Side-chain requirements of a nanobody directed at Marinobacter YcgR

A surface composed largely of aliphatic and small polar residues gives a binder few charges to pair with, leaving it to find a fit among hydrocarbon side chains, hydroxyl groups and exposed backbone. This was the problem posed by a site on YcgR, the c-di-GMP-binding flagellar brake protein of Marinobacter. Every structure and every effect on binding described here was a computational prediction, and none was measured.

The target sequence, possibly a single domain of the protein, was: MQVNAGIQITDSSGETFTGTCIDLSATGMQLLVDRPMEVGATLSTRMDSADAQVAALETECEVMRCQQQDDGYLLGVNITRLAQ

The starting nanobody was: EVQLVESGGGLVQAGDSLRLSCTASGRLASNEAVAWFRQAPGKEREFVSVIRWSDGGTDYADSVRGRFSISADSAKNTVYLQMNSLKPEDTAVYYCAVGLDFPGFDLRAAESYLHWGQGTQVTVSS

Structure prediction before any mutation:
Amino acid sequence: MQVNAGIQITDSSGETFTGTCIDLSATGMQLLVDRPMEVGATLSTRMDSADAQVAALETECEVMRCQQQDDGYLLGVNITRLAQ
Amino acid sequence: EVQLVESGGGLVQAGDSLRLSCTASGRLASNEAVAWFRQAPGKEREFVSVIRWSDGGTDYADSVRGRFSISADSAKNTVYLQMNSLKPEDTAVYYCAVGLDFPGFDLRAAESYLHWGQGTQVTVSS
């Protein structure tokens, strides 16, 4: 599902930054970010829903690929669990 | 990781009842749903029922509506499927699954589900 929404990302060091969630499935995401990330790195994410009645989507993910793009880095991540 | 364990399957006669249980190894989030799917020999896996963790909302496949009832005990991280008036065509392996309850995702579609149990066999003889 194409989403194109802002997403808050927290890396394993606890640093939080913002990217764009391009595409979302039950098992993974494509994220556009301003920095490269290593394959195998773990991330926590938080994405608000456009519907205010729906709780934010919080996930734990693993980076599966990282591709440099004109406007940043495109990450493919697997969702390892949904968090509260 | 969330792990799912199904139980309660068995061999019964047409008209009998069974109750399946699915216990999750960890707490489920409000944006998760728990579903039952089933797969009969030689057939594709099909949706049976779902319960949304946020509000307890439920849905059922037409073939089981009125006969099956899904419920949850959130304190035990457990979902139940009460199956009444069983028919031979209900014979299948029943799978518990946890998936994404989020706008744009179809809770009847297997693609919405991240974690799957190993399945429990239900056999209904005539």
């Amino acid at each position: 599902m194409q989403v194109n929404a802002g997403i808050q990302i927290t890396d394993s060091s606890g640093e939080t930054f913002t990217g764009t969630c391009i595409d979302l499935s039950a098992t993974g995401m494509q994220l556009l970010v301003d920095r490269p990330m290593e394959v195998g790195a773990t991330l926590s994410t938080r994405m608000d829903s456009a519907d205010a009645q729906v709780a934010a989507l919080e996930t734990e993910c693993e980076v599966m690929r990282c591709q440099q793009q004109d406007d940043g880095y495109l990450l493919g991540v697997n969702i390892t669990r949904l968090a509260q | 990781e969330v792990q799912l364990v199904e139980s309660g399957g068995g061999l019964v006669q047409a008209g009998d009842s069974l109750r399946l249980s699915c216990t999750a190894s960890g707490r489920l989030a409000s944006n998760e749903a728990v579903a039952w799917f089933r797969q009969a020999p030689g057939k594709e896996r099909e949706f049976v029922s779902v319960i949304r963790w946020s509000d307890g909302g439920t849905d059922y496949a037409d073939s089981v509506r009125g006969r099956f009832s899904i419920s949850a005990d959130s304190a035990k991280n457990t979902v139940y499927l009460q199956m009444n008036s069983l028919k031979p065509e209900d014979t299948a392996v029943y799978y518990c699954a946890v998936g994404l309850d989020f706008p744009g995702f179809d809770l009847r579609a297997a693609e919405s589900y991240l974690h799957w149990g190993q399945g429990t066999q239900v056999t209904v003889s005539s």

Residues are numbered sequentially along each chain, without an antibody numbering scheme. In the starting model, the binder's CDR3 laid L100, F102, P103 and F105 across target residues that included L24, M47, V54 and L57, while its L114 rested on target T27. CDR1 lay against target A56, L82 and Q84. Each variant was made from, and compared with, the best design then available, termed the reference.

The paired CDR3 change E111Q and L114H was predicted to be about neutral for binding. Position 111 only grazed target A26, with or without its charge, and H114 leaned on A26 where the leucine had leaned on target T27. In CDR1, N31 gave up its hydrogen bond to the backbone of target A56 and met target L57 instead. These exchanges apparently balanced, and the reference was unchanged.

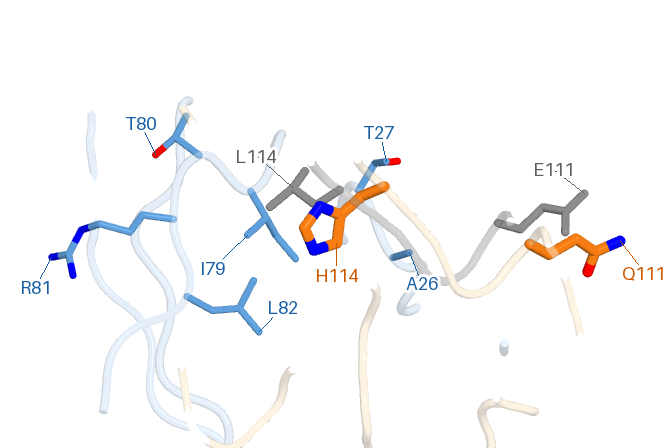
L114H and E111Q are shown near target A26, T27 and R81, with old side chains in gray, new ones in orange and target residues in blue. In every panel, a dashed line is a polar contact in that particular model; the text counts only contacts that most of the models share.

The variant carrying S30R, F102Y and G104R was assessed as strongly detrimental to predicted binding, and it could not be placed reliably on the target. F102 had occupied a mostly nonpolar patch formed by target L24, M47, S49, V54 and L57, whereas S30 and G104 had only brushed target A55 and M1. Burying a hydroxyl or accommodating either arginine could have been costly, but the effects were not separable.

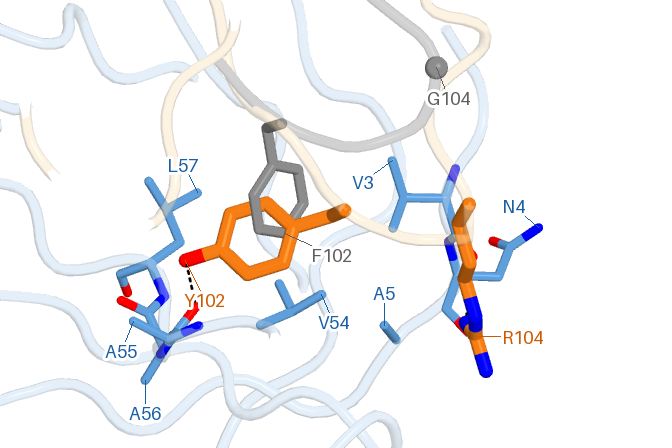
F102Y and G104R are shown with target residues including V54, A55 and L57.

Applied to the reference, N31L, F105S and Y113F strongly disfavored binding in the model, leaving no dependable pose. Leucine could not reproduce the side-chain hydrogen bond of N31 to target A56, and serine lacked the ring with which F105 had covered target M1, L24 and S25. Y113 had made only marginal contact with target A26. Either of the first two losses might have accounted for the result.

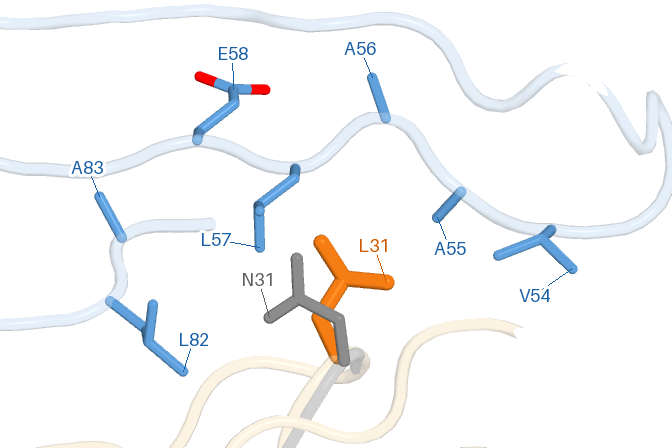
N31L is shown near target A55, A56 and L57, with the variant laid onto the earlier design's pose.

For L114I alone, the predicted effect was unfavorable. The leucine had rested against target T27, and with isoleucine the binder's position became uncertain. Because the two residues are isomers, shape was a likelier cause than hydrophobicity, perhaps through the branch that isoleucine carries next to the backbone.

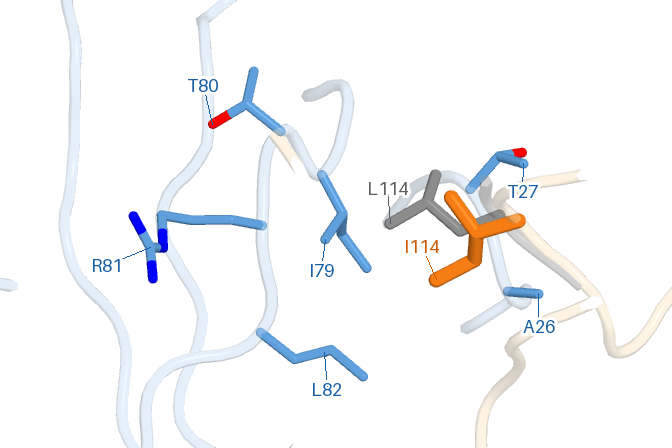
L114I is shown beside target A26, T27 and R81.

F102K was considered together with S112R. Relative to the reference, predicted affinity was greatly lowered, and no credible complex emerged. Lysine put a charge where the phenyl ring had sat among target L24, M47 and L57, which would be expected to carry a heavy desolvation cost. S112 had scarcely reached target A26, although a contribution from the arginine could not be excluded.

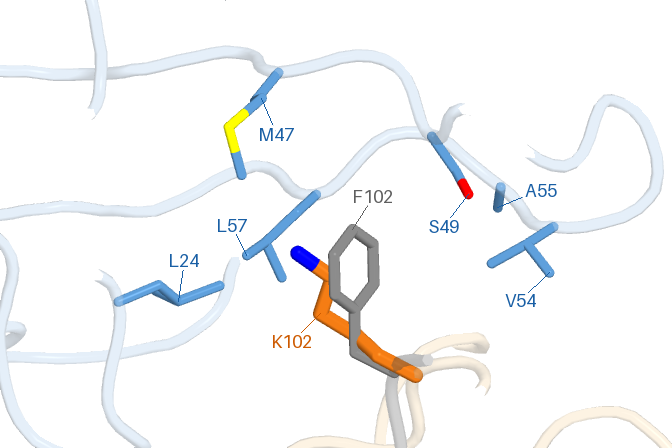
F102K is shown among target L24, M47, V54 and L57, with the variant laid onto the earlier design's pose.

For F105T, the model expected binding to fall sharply. The contacts of F105 with target M1, L24 and S25 gave way to an unresolved pose. As a single edit, this tied the loss to position 105 and suggested that a short, hydroxyl-bearing side chain could not replace the broad nonpolar face of the ring.

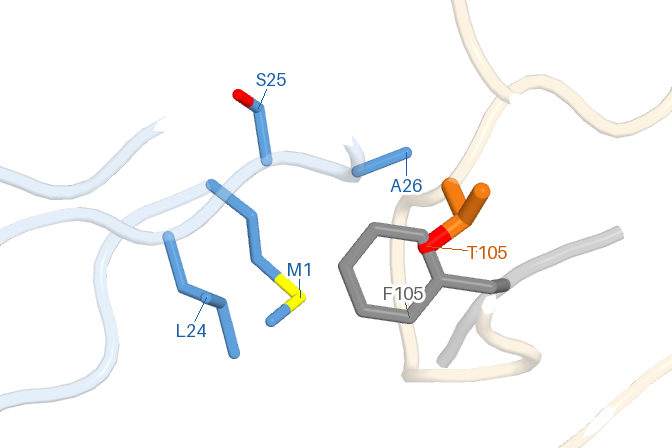
F105T is shown with target M1, L24, S25 and A26.

The combined change N31R, G104F and L114I was predicted to hurt binding severely, and the binder found no well-defined placement. It put a long cation in place of the asparagine bonded to target A56, added a ring where glycine had skimmed target M1, and repeated the isoleucine beside target T27. L114I alone had been less damaging, so one or both of the other edits probably added to the loss.

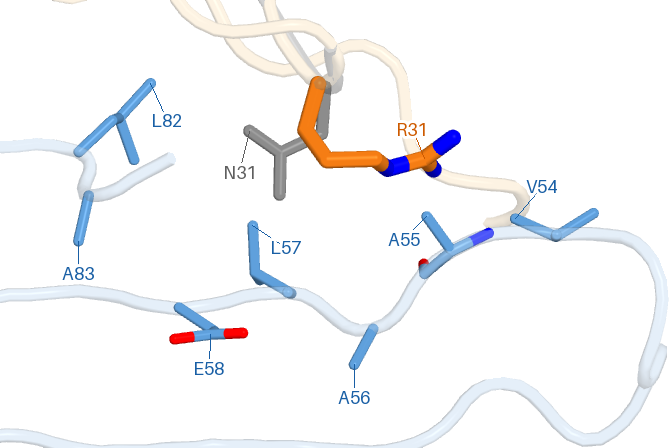
N31R is shown near target A55, A56, L57 and E58.

The G104L variant was judged highly detrimental to predicted binding and yielded no trustworthy pose. The slight contact between G104 and target M1 did little to explain so large an effect. Glycine can adopt backbone angles that other residues resist, and here, between P103 and F105, it may have allowed the turn that presented both phenylalanines to the target.

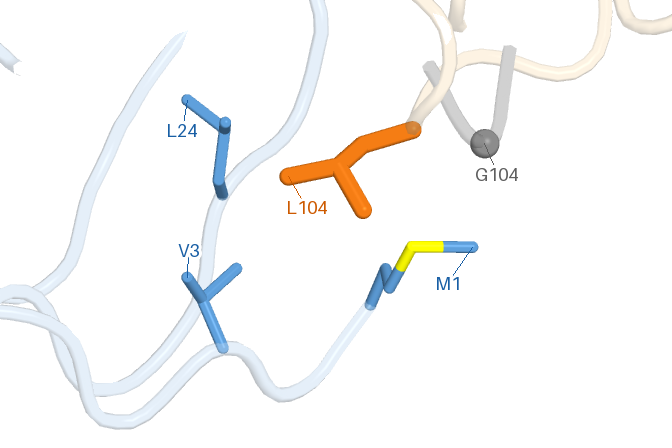
G104L is shown near target M1, V3 and L24.

Introduced into the reference, L28Y and F102W strongly favored binding in the model. W102 engaged the same target residues as the phenylalanine, namely L24, M47, S49, V54 and L57, but with a larger ring system. Its neighbors also gained contacts, L100 with target L24 and F105 with target A26. Y28, by contrast, lost the backbone hydrogen bond from L28 to target Q84 and had no persistent partner. The contacts pointed to tryptophan as the source of the gain, without isolating it. This variant became the reference, carrying both edits forward.

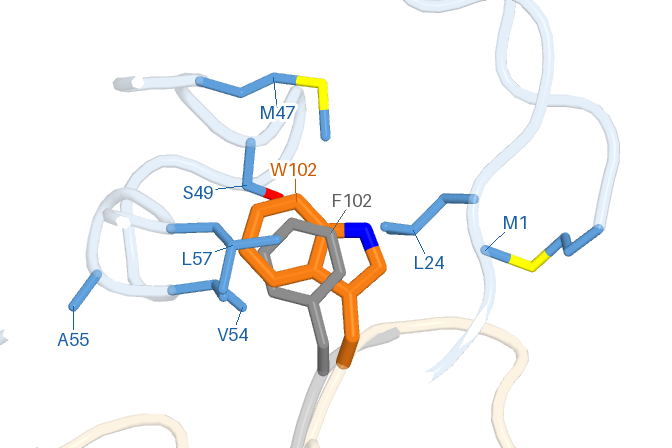
F102W is shown among target L24, M47, S49, V54 and L57.

For A29L in CDR1, the predicted effect was very unfavorable. The alanine had touched the target's terminal Q84, but the leucine held no lasting contact, while N31 gained a hydrogen bond to the backbone of target A55. In these surroundings the larger side chain seemed to shift CDR1 without finding a seat of its own.

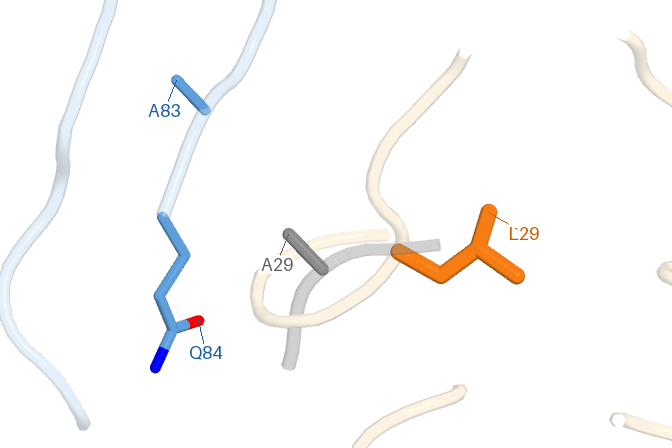
A29L is shown with target A83 and Q84.

A29L was then considered with D101N. Predicted affinity was again far below that of the reference, and this time the pose itself was in doubt. Besides altering the contact with target Q84, the variant removed a charge from a CDR3 residue that had no regular target partner. Since A29L had been damaging by itself, little could be inferred about D101N.

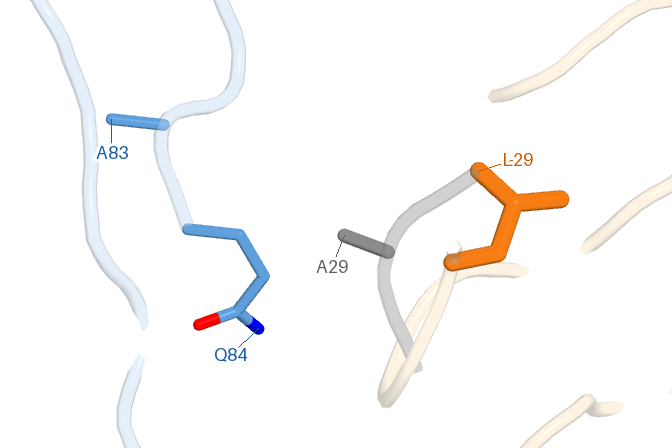
A29L, from the variant that also carried D101N, is shown near target A83 and Q84.

For R27I with L100E, the model expected binding to drop steeply, and it settled on no convincing arrangement. In the reference, binder R27 had hydrogen-bonded through its backbone to target Q84, and L100 had lain among target L24, A26, L57 and L82. A carboxylate in that hydrocarbon setting was the more obvious liability, although R27I was not examined separately.

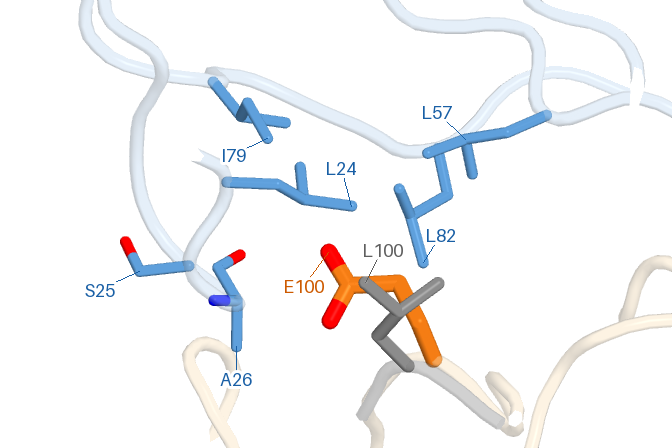
L100E is shown among target L24, A26, L57 and L82, with the variant laid onto the earlier design's pose.

The change comprising A29L, S112V and L114E was predicted to hurt binding greatly. L29 now reached target L82 as well as Q84, and binder S30 gained a hydrogen bond to Q84. V112 remained at the fringe of target A26, and E114 still met target T27, but F105 lost its contact with A26. The added CDR1 contacts thus brought no net benefit, and the blame could not be assigned to any one edit.

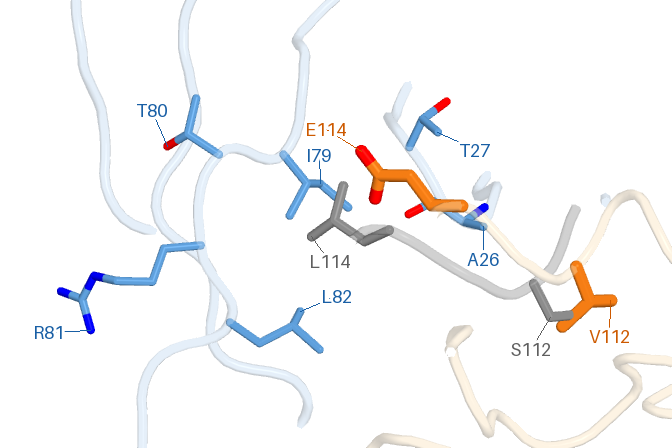
L114E and S112V are shown near target A26, T27 and R81.

The variant with N31H and S112T was assessed as detrimental to predicted binding. H31 kept the hydrogen bond to the backbone of target A56, added another to that of A55, and lay against A55 and L57. T112 was as peripheral to target A26 as the serine had been, while F105 again withdrew from A26. A richer set of contacts at position 31 may therefore have come at the expense of the CDR3 fit.

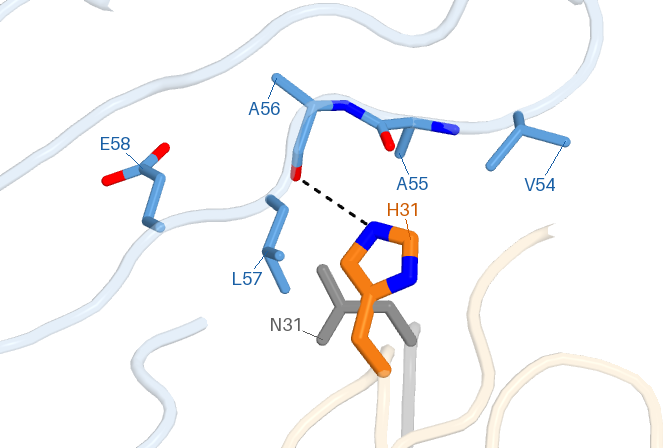
N31H is shown beside target A55, A56 and L57.

Applied to the reference, A29L, N31T and L100I favored binding in the model. L29 lay along target L82, A83 and Q84, where alanine had reached only Q84. T31 exchanged the hydrogen bond to target A56 for a nonpolar contact with A55, and I100 kept target A26 and L82 while releasing L24 and L57. Given the poor prediction for A29L alone, the leucine evidently depended on one or both companions, whose compact, β-branched side chains may have let CDR1 settle differently. All three edits were carried into the new reference.

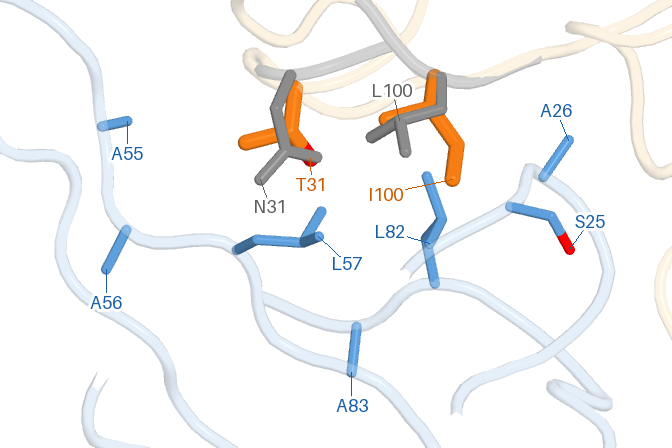
L100I and N31T are shown with target residues including A26, A55, L57 and L82.

For F105Q, the predicted effect was severely unfavorable. The phenylalanine had by now spanned target M1, L24, S25 and A26, and without it the complex could not be modelled with confidence. Glutamine is longer than serine or threonine yet fared similarly, suggesting that reach was no substitute for a nonpolar ring.

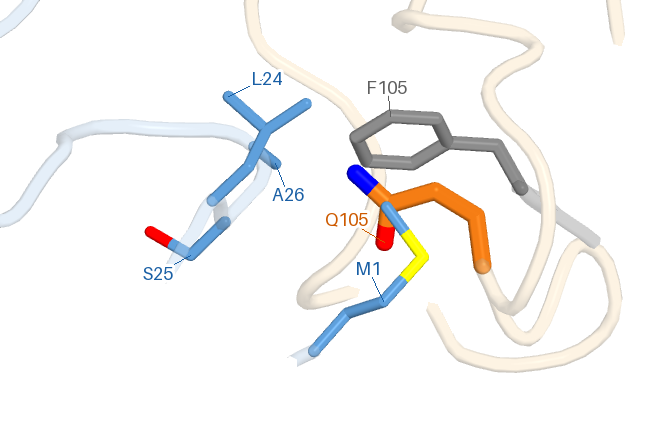
F105Q is shown with target M1, L24, S25 and A26.

Y28L, which restored the starting residue, was considered next. Relative to the reference, predicted affinity was raised. Neither side chain was in sustained contact with the target, so the contacts offered no explanation. The result did support the inference that tryptophan had driven the earlier gain from L28Y and F102W. The variant became the reference.

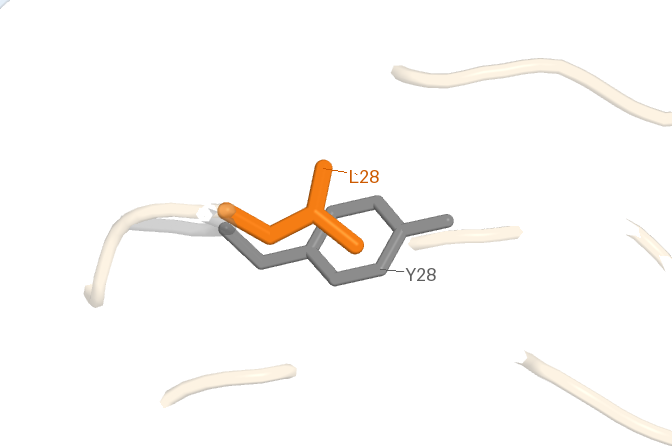
Y28L is shown alone, with no target residue close enough to be drawn.

For P103L, the model expected binding to fall. Leucine retained the proline's contact with target V54 and extended to target S49, so the loss was not one of contact. More probably the proline ring had helped to hold the CDR3 tip in shape beside W102. The edit was not retained.

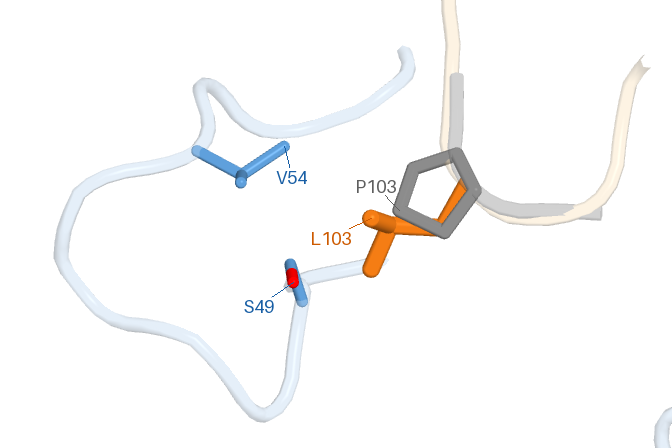
P103L is shown beside target S49 and V54.

The best design overall was therefore the one produced by Y28L, which differed from the start by A29L, N31T, L100I and F102W. Its predicted binding was far better than that of the starting nanobody, and its interface was modelled with confidence. In this model W102 also touched target D48 and hydrogen-bonded to the backbone of target A55, while binder L114 and H115 lay against target R81.

Its sequence was: EVQLVESGGGLVQAGDSLRLSCTASGRLLSTEAVAWFRQAPGKEREFVSVIRWSDGGTDYADSVRGRFSISADSAKNTVYLQMNSLKPEDTAVYYCAVGIDWPGFDLRAAESYLHWGQGTQVTVSS

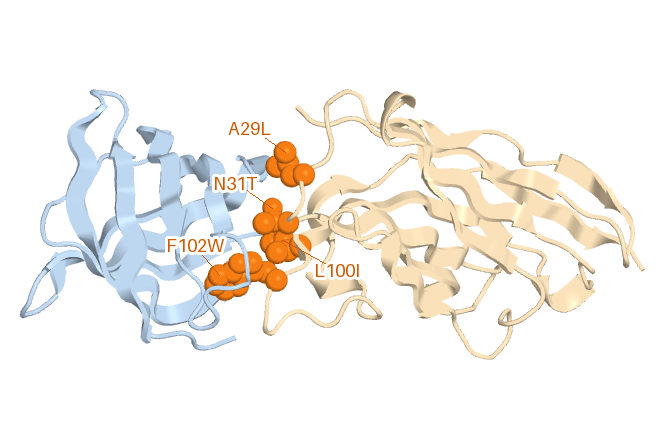
The whole final complex is shown with the target in pale blue, the binder in pale orange and the side chains that differ from the start as orange spheres.

Taken together, the predictions favored a nonpolar CDR3 with an undisturbed turn. Binder position 102 was best served by tryptophan, which could cover target L24, M47 and L57 while offering a hydrogen bond to the backbone. Position 105 called for phenylalanine over the target's M1 and L24 to A26, and position 100 for an aliphatic residue against target A26 and L82. Proline and glycine were preferred at 103 and 104. At the margins, the predictions favored leucine at 28 and 114, and leucine at 29 along target L82 to Q84, the last only when accompanied by T31 and I100. They argued against polar replacements at 105, bulk at 104, isoleucine at 114 and, on the evidence of combined edits, charges at 100 or 102. Additional contacts alone did not assure better predicted binding, and were worth having only where the fit of CDR3 was preserved.